The starting design is a 63-residue helical minibinder modelled against 50S ribosomal protein L6 from a Micrarchaeota archaeon. Its first two helices lie across the target's strands and adjoining loops.

Target sequence: MRDIRVVVDSSVRVEDNKVIIGDYELKFKGEGLRIWIENGELMVEAKNRAMINTVKRKVLNLLKGIKEPYRMELVARYLHFPIKLVYKDNVLEIQNFLGEKKPRYAKIPKGVKVEIKGQNIILSSPDKELLGQAYTNIKRAVFIREKDRRVFQDGIYKVIL

Starting design: PSDEEVRRKLELLRDIVENGDPNALEVAEEMVPELEKTLREMDNPELRRMFEAIVAEFRRKRQ

Predicted starting complex, target first:
Amino acid sequence: MRDIRVVVDSSVRVEDNKVIIGDYELKFKGEGLRIWIENGELMVEAKNRAMINTVKRKVLNLLKGIKEPYRMELVARYLHFPIKLVYKDNVLEIQNFLGEKKPRYAKIPKGVKVEIKGQNIILSSPDKELLGQAYTNIKRAVFIREKDRRVFQDGIYKVIL
Amino acid sequence: PSDEEVRRKLELLRDIVENGDPNALEVAEEMVPELEKTLREMDNPELRRMFEAIVAEFRRKRQ
């Protein structure tokens, strides 16, 4: 089994198989998995290198993200039915999608900051994986089952910056 | 969290459950455990009764 070295500061704590950084935590599972801090470095013992590399990558991404949050911008596009976006209490409400009377909803993970600017949604998080989950939840909420995969469609899309 | 913040979240959950579409019920399913935990840590019988009424309706719609 291999241990890894990730330099950490006093903001990083370990409880069992949880790595806690500020208000964020990463929980890991694995037989033979052991995580601890030794001399300012995060140490990992596991049965295979893939698990060790996963822990290292996720911890480094979170440390980087706390210093400089990851950001994603999305835009609501429509042809005939103007989409209205309302965000409250960790739920994005998507109104008038395809003219539907009932709204669609996307749960936004805690730890993702959401700002609505008209048809634009700005997502930010110190945790890259939470940001990706938020995007996936939004895409799933506006997924159009069956139909029409060849022409421009109403939806919520990434803005390339 | 304040009683008012939790009340607001309960009102949102109620709206989502009343919606009743599969997408809405999927979101409600994620919200219920979070609110249950929060209410367990609070001493507010009114909010707990409100939550229980919403969950009863949610379970009826899932059947």
């Amino acid at each position: 089994m291999r241990d890894i070295r990730v330099v950490v500061d006093s903001s990083v704590r370990v409880e069992d198989n949880k790595v806690i950084i500020g208000d964020y935590e990463l929980k890991f599972k694995g037989e033979g998995l052991r995580i601890w801090i030794e001399n300012g470095e995060l140490m990992v013992e596991a049965k295979n290198r893939a698990m060790i590399n996963t822990v290292k990558r996720k911890v480094l991404n979170l440390l980087k993200g706390i210093k400089e949050p990851y950001r994603m911008e999305l835009v609501a596009r429509y042809l005939h039915f103007p989409i209205k976006l309302v965000y409250k209490d960790n739920v994005l409400e998507i109104q008038n999608f395809l003219g539907e009377k009932k709204p669609r909803y996307a749960k936004i993970p805690k730890g993702v900051k959401v700002e609505i600017k008209g048809q634009n949604i700005i997502l930010s998080s110190p945790d890259k994986e939470l940001l990706g989950q938020a995007y996936t939840n939004i895409k799933r909420a506006v997924f159009i089952r069956e139909k029409d995969r060849r022409v421009f469609q109403d939806g919520i899309y990434k803005v390339i910056l | 969290p304040s009683d008012e913040e939790v009340r607001r979240k309960l009102e949102l959950l109620r709206d989502i459950v009343e919606n009743g579409d599969p997408n809405a019920l999927e979101v409600a399913e994620e919200m219920v455990p979070e609110l249950e935990k929060t209410l367990r840590e609070m001493d507010n019988p009114e909010l707990r009764r409100m939550f229980e009424a919403i969950v009863a309706e949610f379970r009826r719609k899932r059947q």

The binder's Ile16, Ala24 and Val27 gather around target Tyr105, while its Leu12 and Met31 rest on target Val91. Binder Asp21, Glu26 and Glu34 form salt bridges with target Lys102, Arg140 and Lys107, respectively. All structures and binding effects here are predicted by computation, and none is an experimental finding. Each step mutates the parent sequence, the best binder so far, and is compared with it.

## Step 1: Arg8 and Leu12

In the binder's first helix, p.Arg8Gln replaces a residue that grazes target Asp89, and p.Leu12Tyr one that leans on target Lys88 and Val91. The variant scores far below the parent sequence, with no reliable bound arrangement. Tyrosine may be too bulky here, but either mutation could be responsible.

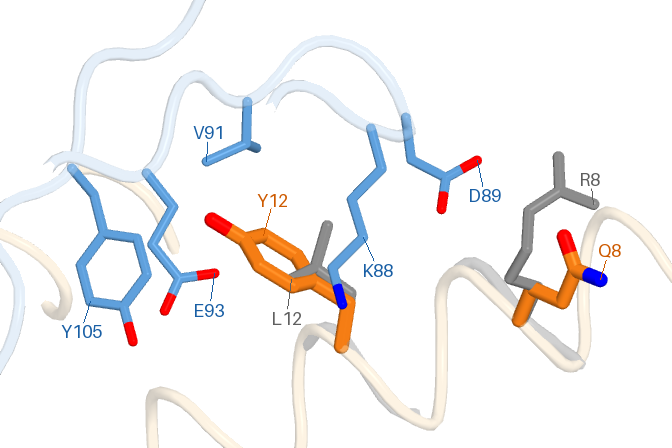
Mutations p.Leu12Tyr and p.Arg8Gln, overlaid on the parent's pose near target Lys88, Asp89 and Val91, with old side chains gray, new ones orange and target residues blue. The close-ups each come from a single predicted structure, whose polar contacts are dashed; the text follows the consensus of the predictions, so the two can differ.

## Step 2: Ala24

The mutation p.Ala24Ile enlarges a second-helix residue whose methyl group meets target Tyr105. Predicted affinity falls sharply, and the binder finds no convincing placement. Isoleucine is also hydrophobic, so the likely problem is a branched side chain crowding the ring.

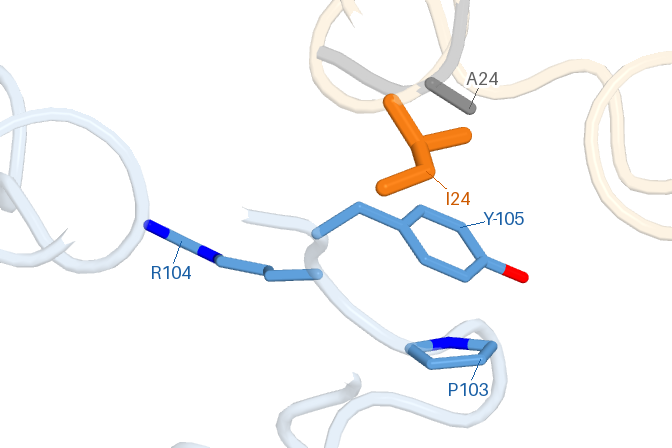
Mutation p.Ala24Ile, overlaid on the parent's pose beside target Pro103, Arg104 and Tyr105.

## Step 3: Ala24 and Glu30

Here p.Ala24Lys alters the same contact with target Tyr105, while p.Glu30Asp shortens a side chain lying against target Lys107. The pair is predicted to be severely damaging, and no dependable complex emerges. Lysine may overfill the alanine's space, although the shorter acid could also contribute.

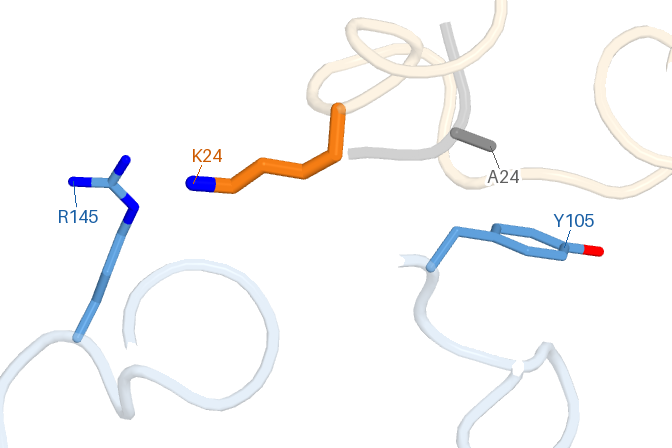
Mutation p.Ala24Lys, overlaid on the parent's pose near target Tyr105 and Arg145.

## Step 4: Ala24 and Glu30 again

The binder's contacts with target Tyr105 and Lys107 now receive p.Ala24Glu and p.Glu30Ile, respectively. This variant underperforms badly in silico, and its position on the target is uncertain. The two effects cannot be separated, but hydrophobic, positive and negative replacements for Ala24 have all accompanied large losses, suggesting a limit on size.

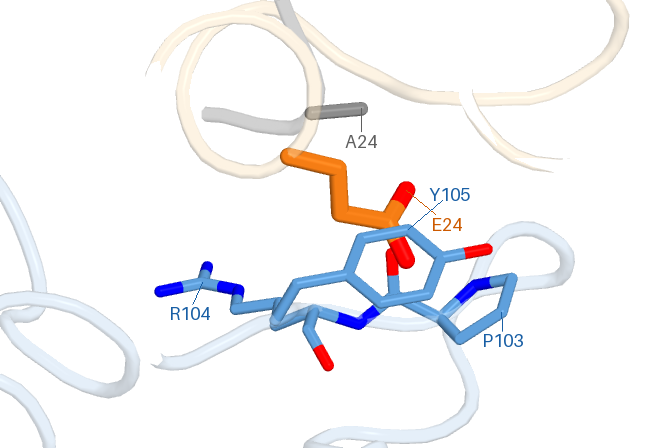
Mutation p.Ala24Glu, overlaid on the parent's pose beside target Pro103, Arg104 and Tyr105.

## Step 5: Arg8 and Lys9

Two first-helix neighbours change through p.Arg8Ser and p.Lys9Gln. The arginine only brushes target Asp89, whereas the lysine rests against it. Predicted affinity rises, and this variant becomes the parent sequence.

Binder Ser8 forms a hydrogen bond to target Asp89, and binder Gln9 preserves the packing. Neutral polar groups may suit a patch where that acid adjoins target Lys88, though neither mutation can be credited alone.

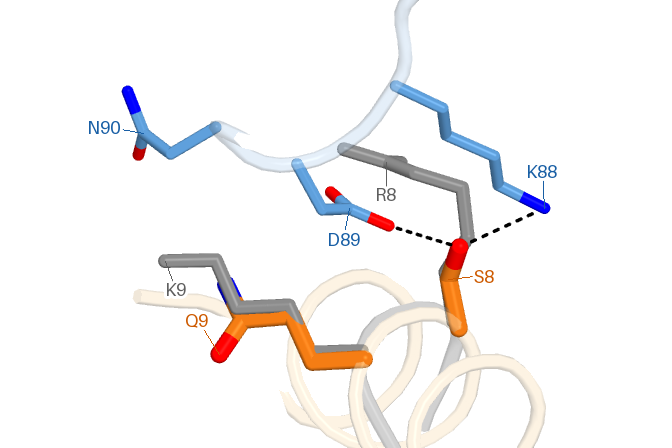
Mutations p.Arg8Ser and p.Lys9Gln beside target Lys88, Asp89 and Asn90.

## Step 6: Gln9 and Met31

With p.Gln9Asn, the residue against target Asp89 becomes shorter, and p.Met31Gln makes the second-helix contact with target Val91 and Lys107 polar. The result scores well below the parent sequence and lacks a trustworthy pose. An amide is plausibly a poor partner for valine, but lost reach at position 9 may matter too.

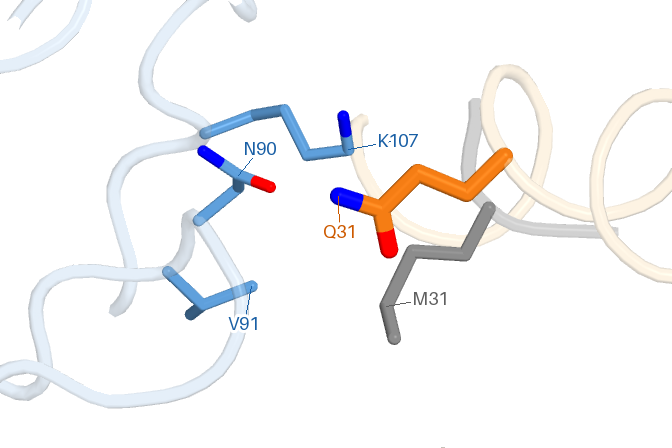
Mutation p.Met31Gln, overlaid on the parent's pose near target Asn90, Val91 and Lys107.

## Step 7: Phe51

The mutation p.Phe51Tyr adds a hydroxyl to a third-helix ring that makes no lasting contact with the target. It is predicted to be tolerated, with no real gain, so the parent sequence stays. The tyrosine also remains outside the interface, which probably explains the indifference.

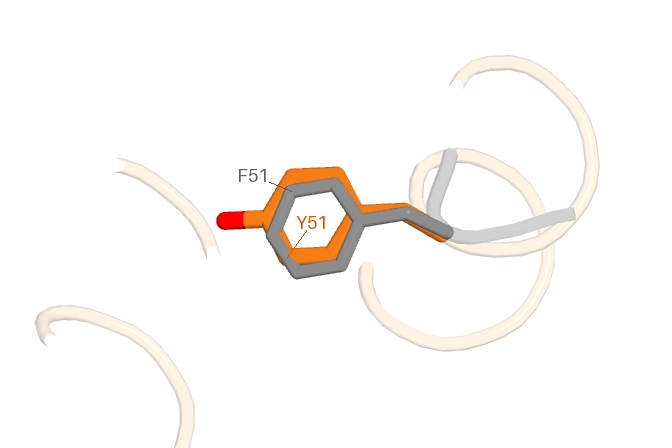
Mutation p.Phe51Tyr, with no target residue close enough to be drawn.

## Step 8: Ala24 and Val27

Two binder residues that sit against target Tyr105 change together, through p.Ala24Ser and p.Val27Ile. Predicted affinity falls steeply.

Ser24 now hardly meets the ring, while Ile27 spreads across target Tyr105, Ala106 and Lys107. Elsewhere, binder Ser8 loses its hydrogen bond to target Asp89, and binder Asn19 and Asp21 lose their backbone hydrogen bond and salt bridge to target Lys102. The added bulk, the added polarity or both may shift the binder out of position.

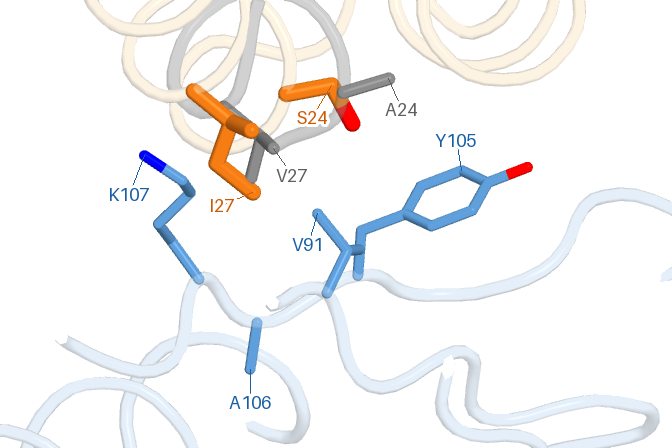
Mutations p.Val27Ile and p.Ala24Ser among target Val91, Tyr105, Ala106 and Lys107.

## Step 9: Asp15

The mutation p.Asp15Lys reverses the charge of a first-helix residue that only skims target Tyr105. The variant outperforms the parent sequence in silico and takes its place, retaining Ser8 and Gln9.

Binder Lys15 forms a salt bridge with target Glu93. The benefit could come from this attraction, from removing an acid near another acid, or from both.

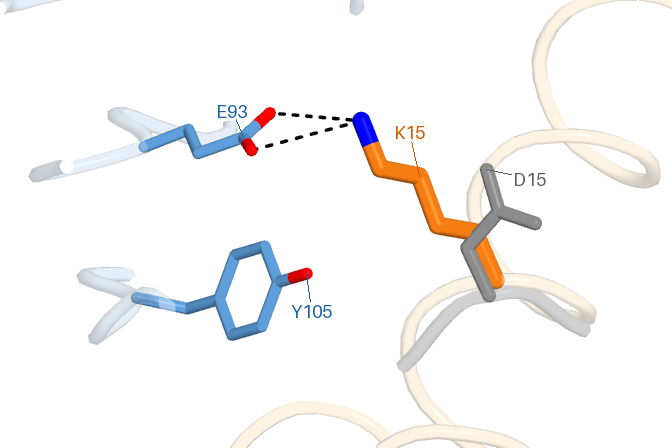
Mutation p.Asp15Lys near target Glu93 and Tyr105.

## Step 10: Ser8 and Leu12

In the current parent sequence, Ser8 hydrogen bonds to target Lys88 and Asp89, and Leu12 lies against target Val91. Combining p.Ser8Glu with p.Leu12Tyr is predicted to be strongly damaging.

Glu8 holds no stable contact, perhaps repelled by target Asp89. Tyr12 stays on target Val91 and gains a hydrogen bond to target Glu93. However, binder Ile16 and Met31 both leave that valine, and binder Val27 moves onto it from target Lys107. As in step 1, tyrosine may disturb the packing, although it is never tested alone.

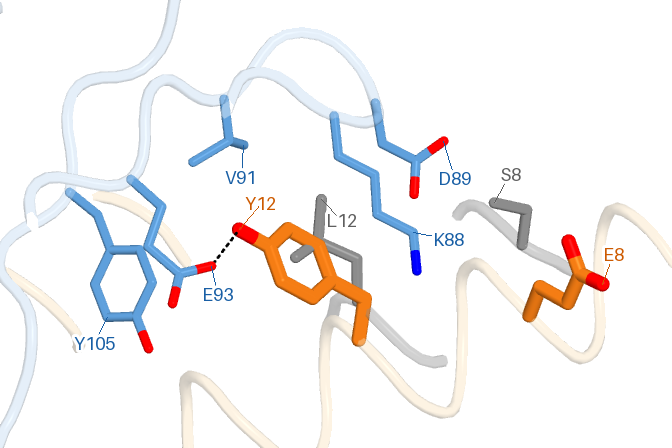
Mutations p.Leu12Tyr and p.Ser8Glu near target Lys88, Asp89, Val91 and Glu93.

## Step 11: Lys15

With p.Lys15Gln, a neutral amide replaces the binder's partner for target Glu93. Predicted affinity is essentially unchanged, and Lys15 is kept. Gln15 makes no salt bridge and only grazes target Tyr105, which suggests that step 9 owed more to removing aspartate than to creating an ion pair.

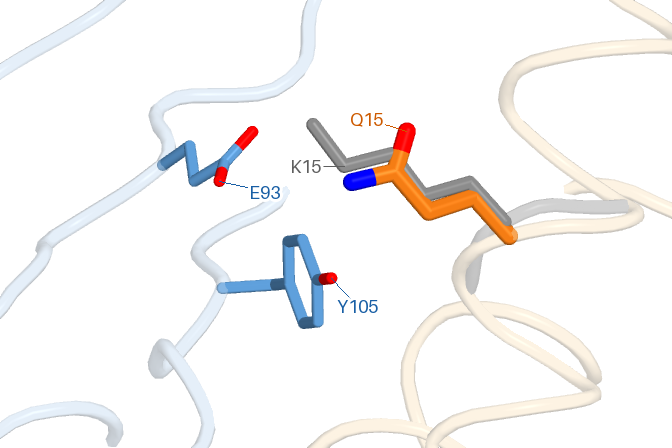
Mutation p.Lys15Gln near target Glu93 and Tyr105.

## Step 12: Glu26

The second-helix mutation p.Glu26Met removes the acid paired with target Arg140. This variant scores level with the parent sequence and is not adopted. Met26 makes only slight contact with the arginine, so the bridge appears dispensable, perhaps because water competes for such charges at an interface's edge.

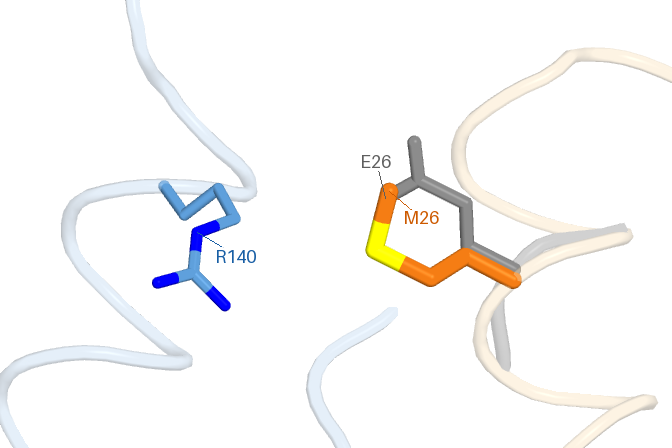
Mutation p.Glu26Met beside target Arg140.

## Step 13: Glu30 and Glu34

Together, p.Glu30Phe and p.Glu34Leu replace two binder acids at target Lys107, the first packed against it and the second forming a salt bridge. The variant underperforms by a wide margin in silico, with no credible docking arrangement. Hydrophobic groups probably leave the lysine's charge unpartnered, though the individual contributions are unresolved.

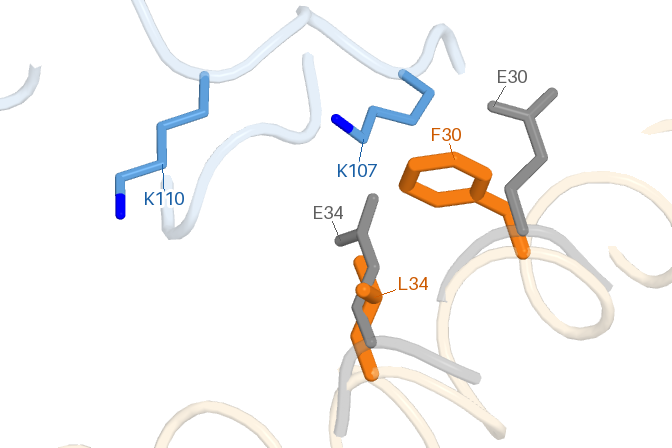
Mutations p.Glu30Phe and p.Glu34Leu near target Lys107 and Lys110.

## Step 14: Ser8

The mutation p.Ser8Arg restores the starting residue in place of the serine that hydrogen bonds to target Lys88 and Asp89. It is predicted to be tolerated without advantage, and Ser8 remains. Arg8 now forms a salt bridge with target Asp89, apparently a fair exchange. Serine is therefore not essential in this background, and Gln9 may have contributed to the gain in step 5.

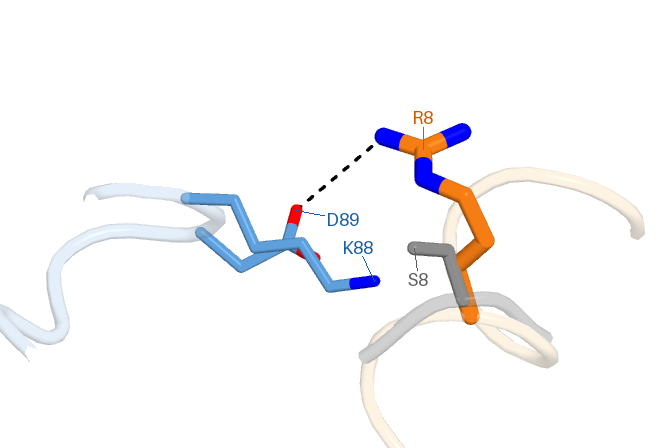
Mutation p.Ser8Arg beside target Lys88 and Asp89.

## Step 15: Lys15 again

Through p.Lys15Tyr, an aromatic ring replaces the binder lysine paired with target Glu93. Predicted affinity falls heavily, and no bound pose is well supported. Since glutamine is tolerated, lost charge is an unlikely explanation. More plausibly, the rigid ring fits poorly beside target Tyr105.

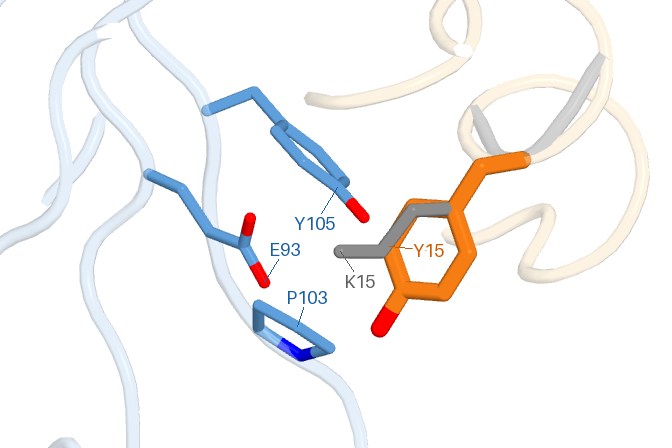
Mutation p.Lys15Tyr, overlaid on the parent's pose near target Glu93, Pro103 and Tyr105.

## Step 16: Asn19

The mutation p.Asn19Trp enlarges a residue at the end of the first helix. The asparagine nestles against target Lys102 and Tyr105, hydrogen bonding through its backbone to Lys102 and also to the backbone of target Pro103. The variant scores far below the parent sequence.

Trp19 keeps the bond to Lys102, packs against all three target residues and hydrogen bonds to Tyr105, but the bond to Pro103 disappears. Binder Asp21 also loses its salt bridge to target Lys102, and binder Ile16 leaves target Val91. The large ring seems to gain local contact at its neighbours' expense.

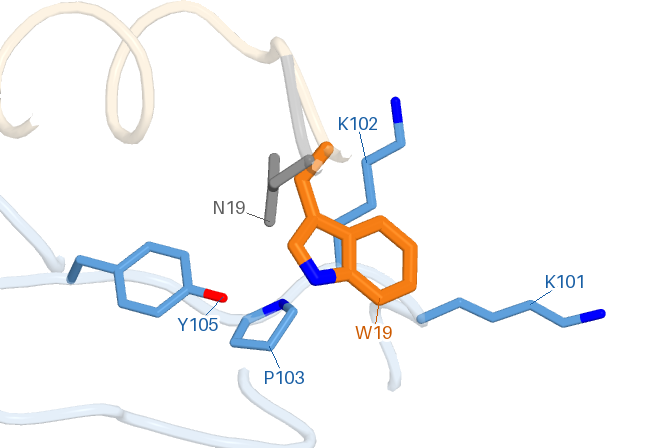
Mutation p.Asn19Trp among target Lys101, Lys102, Pro103 and Tyr105.

## The final design and the target's preferences

The best design is the variant from step 9, carrying p.Arg8Ser, p.Lys9Gln and p.Asp15Lys. Its predicted affinity is far above that of the starting design, and its interface is modelled with confidence.

Final design: PSDEEVRSQLELLRKIVENGDPNALEVAEEMVPELEKTLREMDNPELRRMFEAIVAEFRRKRQ

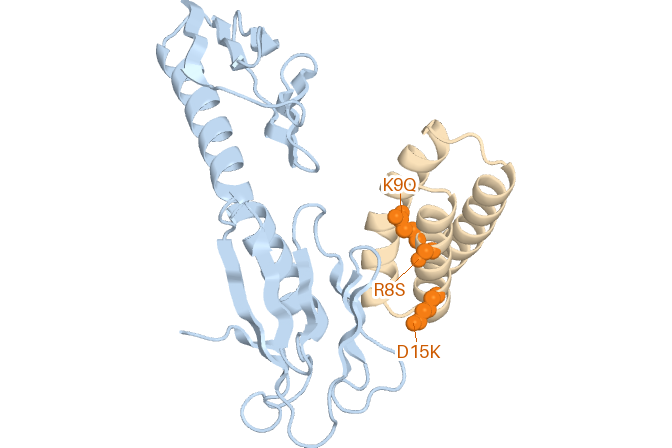
The whole final complex, with the target pale blue, the binder pale orange and side chains that differ from the start as orange spheres.

The predictions favor a closely fitted hydrophobic centre on target Val91 and Tyr105, supplied by binder Leu12, Ile16, Ala24, Val27 and Met31. Ala24 appears to need its small size, while the evidence for Leu12, Val27 and Met31 comes from paired mutations, and Ile16 is untested. Around this centre, the favored design keeps the compact, polar Asn19 and acidic Asp21 at target Lys102, and acidic Glu30 and Glu34 at target Lys107.

The rim allows more choice. Near target Asp89, the predictions favor serine or arginine at binder position 8, alongside Gln9. Near target Glu93, they favor lysine or glutamine at position 15 over aspartate or tyrosine, and the bridge to target Arg140 appears optional. They disfavor aromatic bulk at binder positions 12, 15 and 19, larger residues at 24, and replacing both acids at 30 and 34 with hydrophobic groups.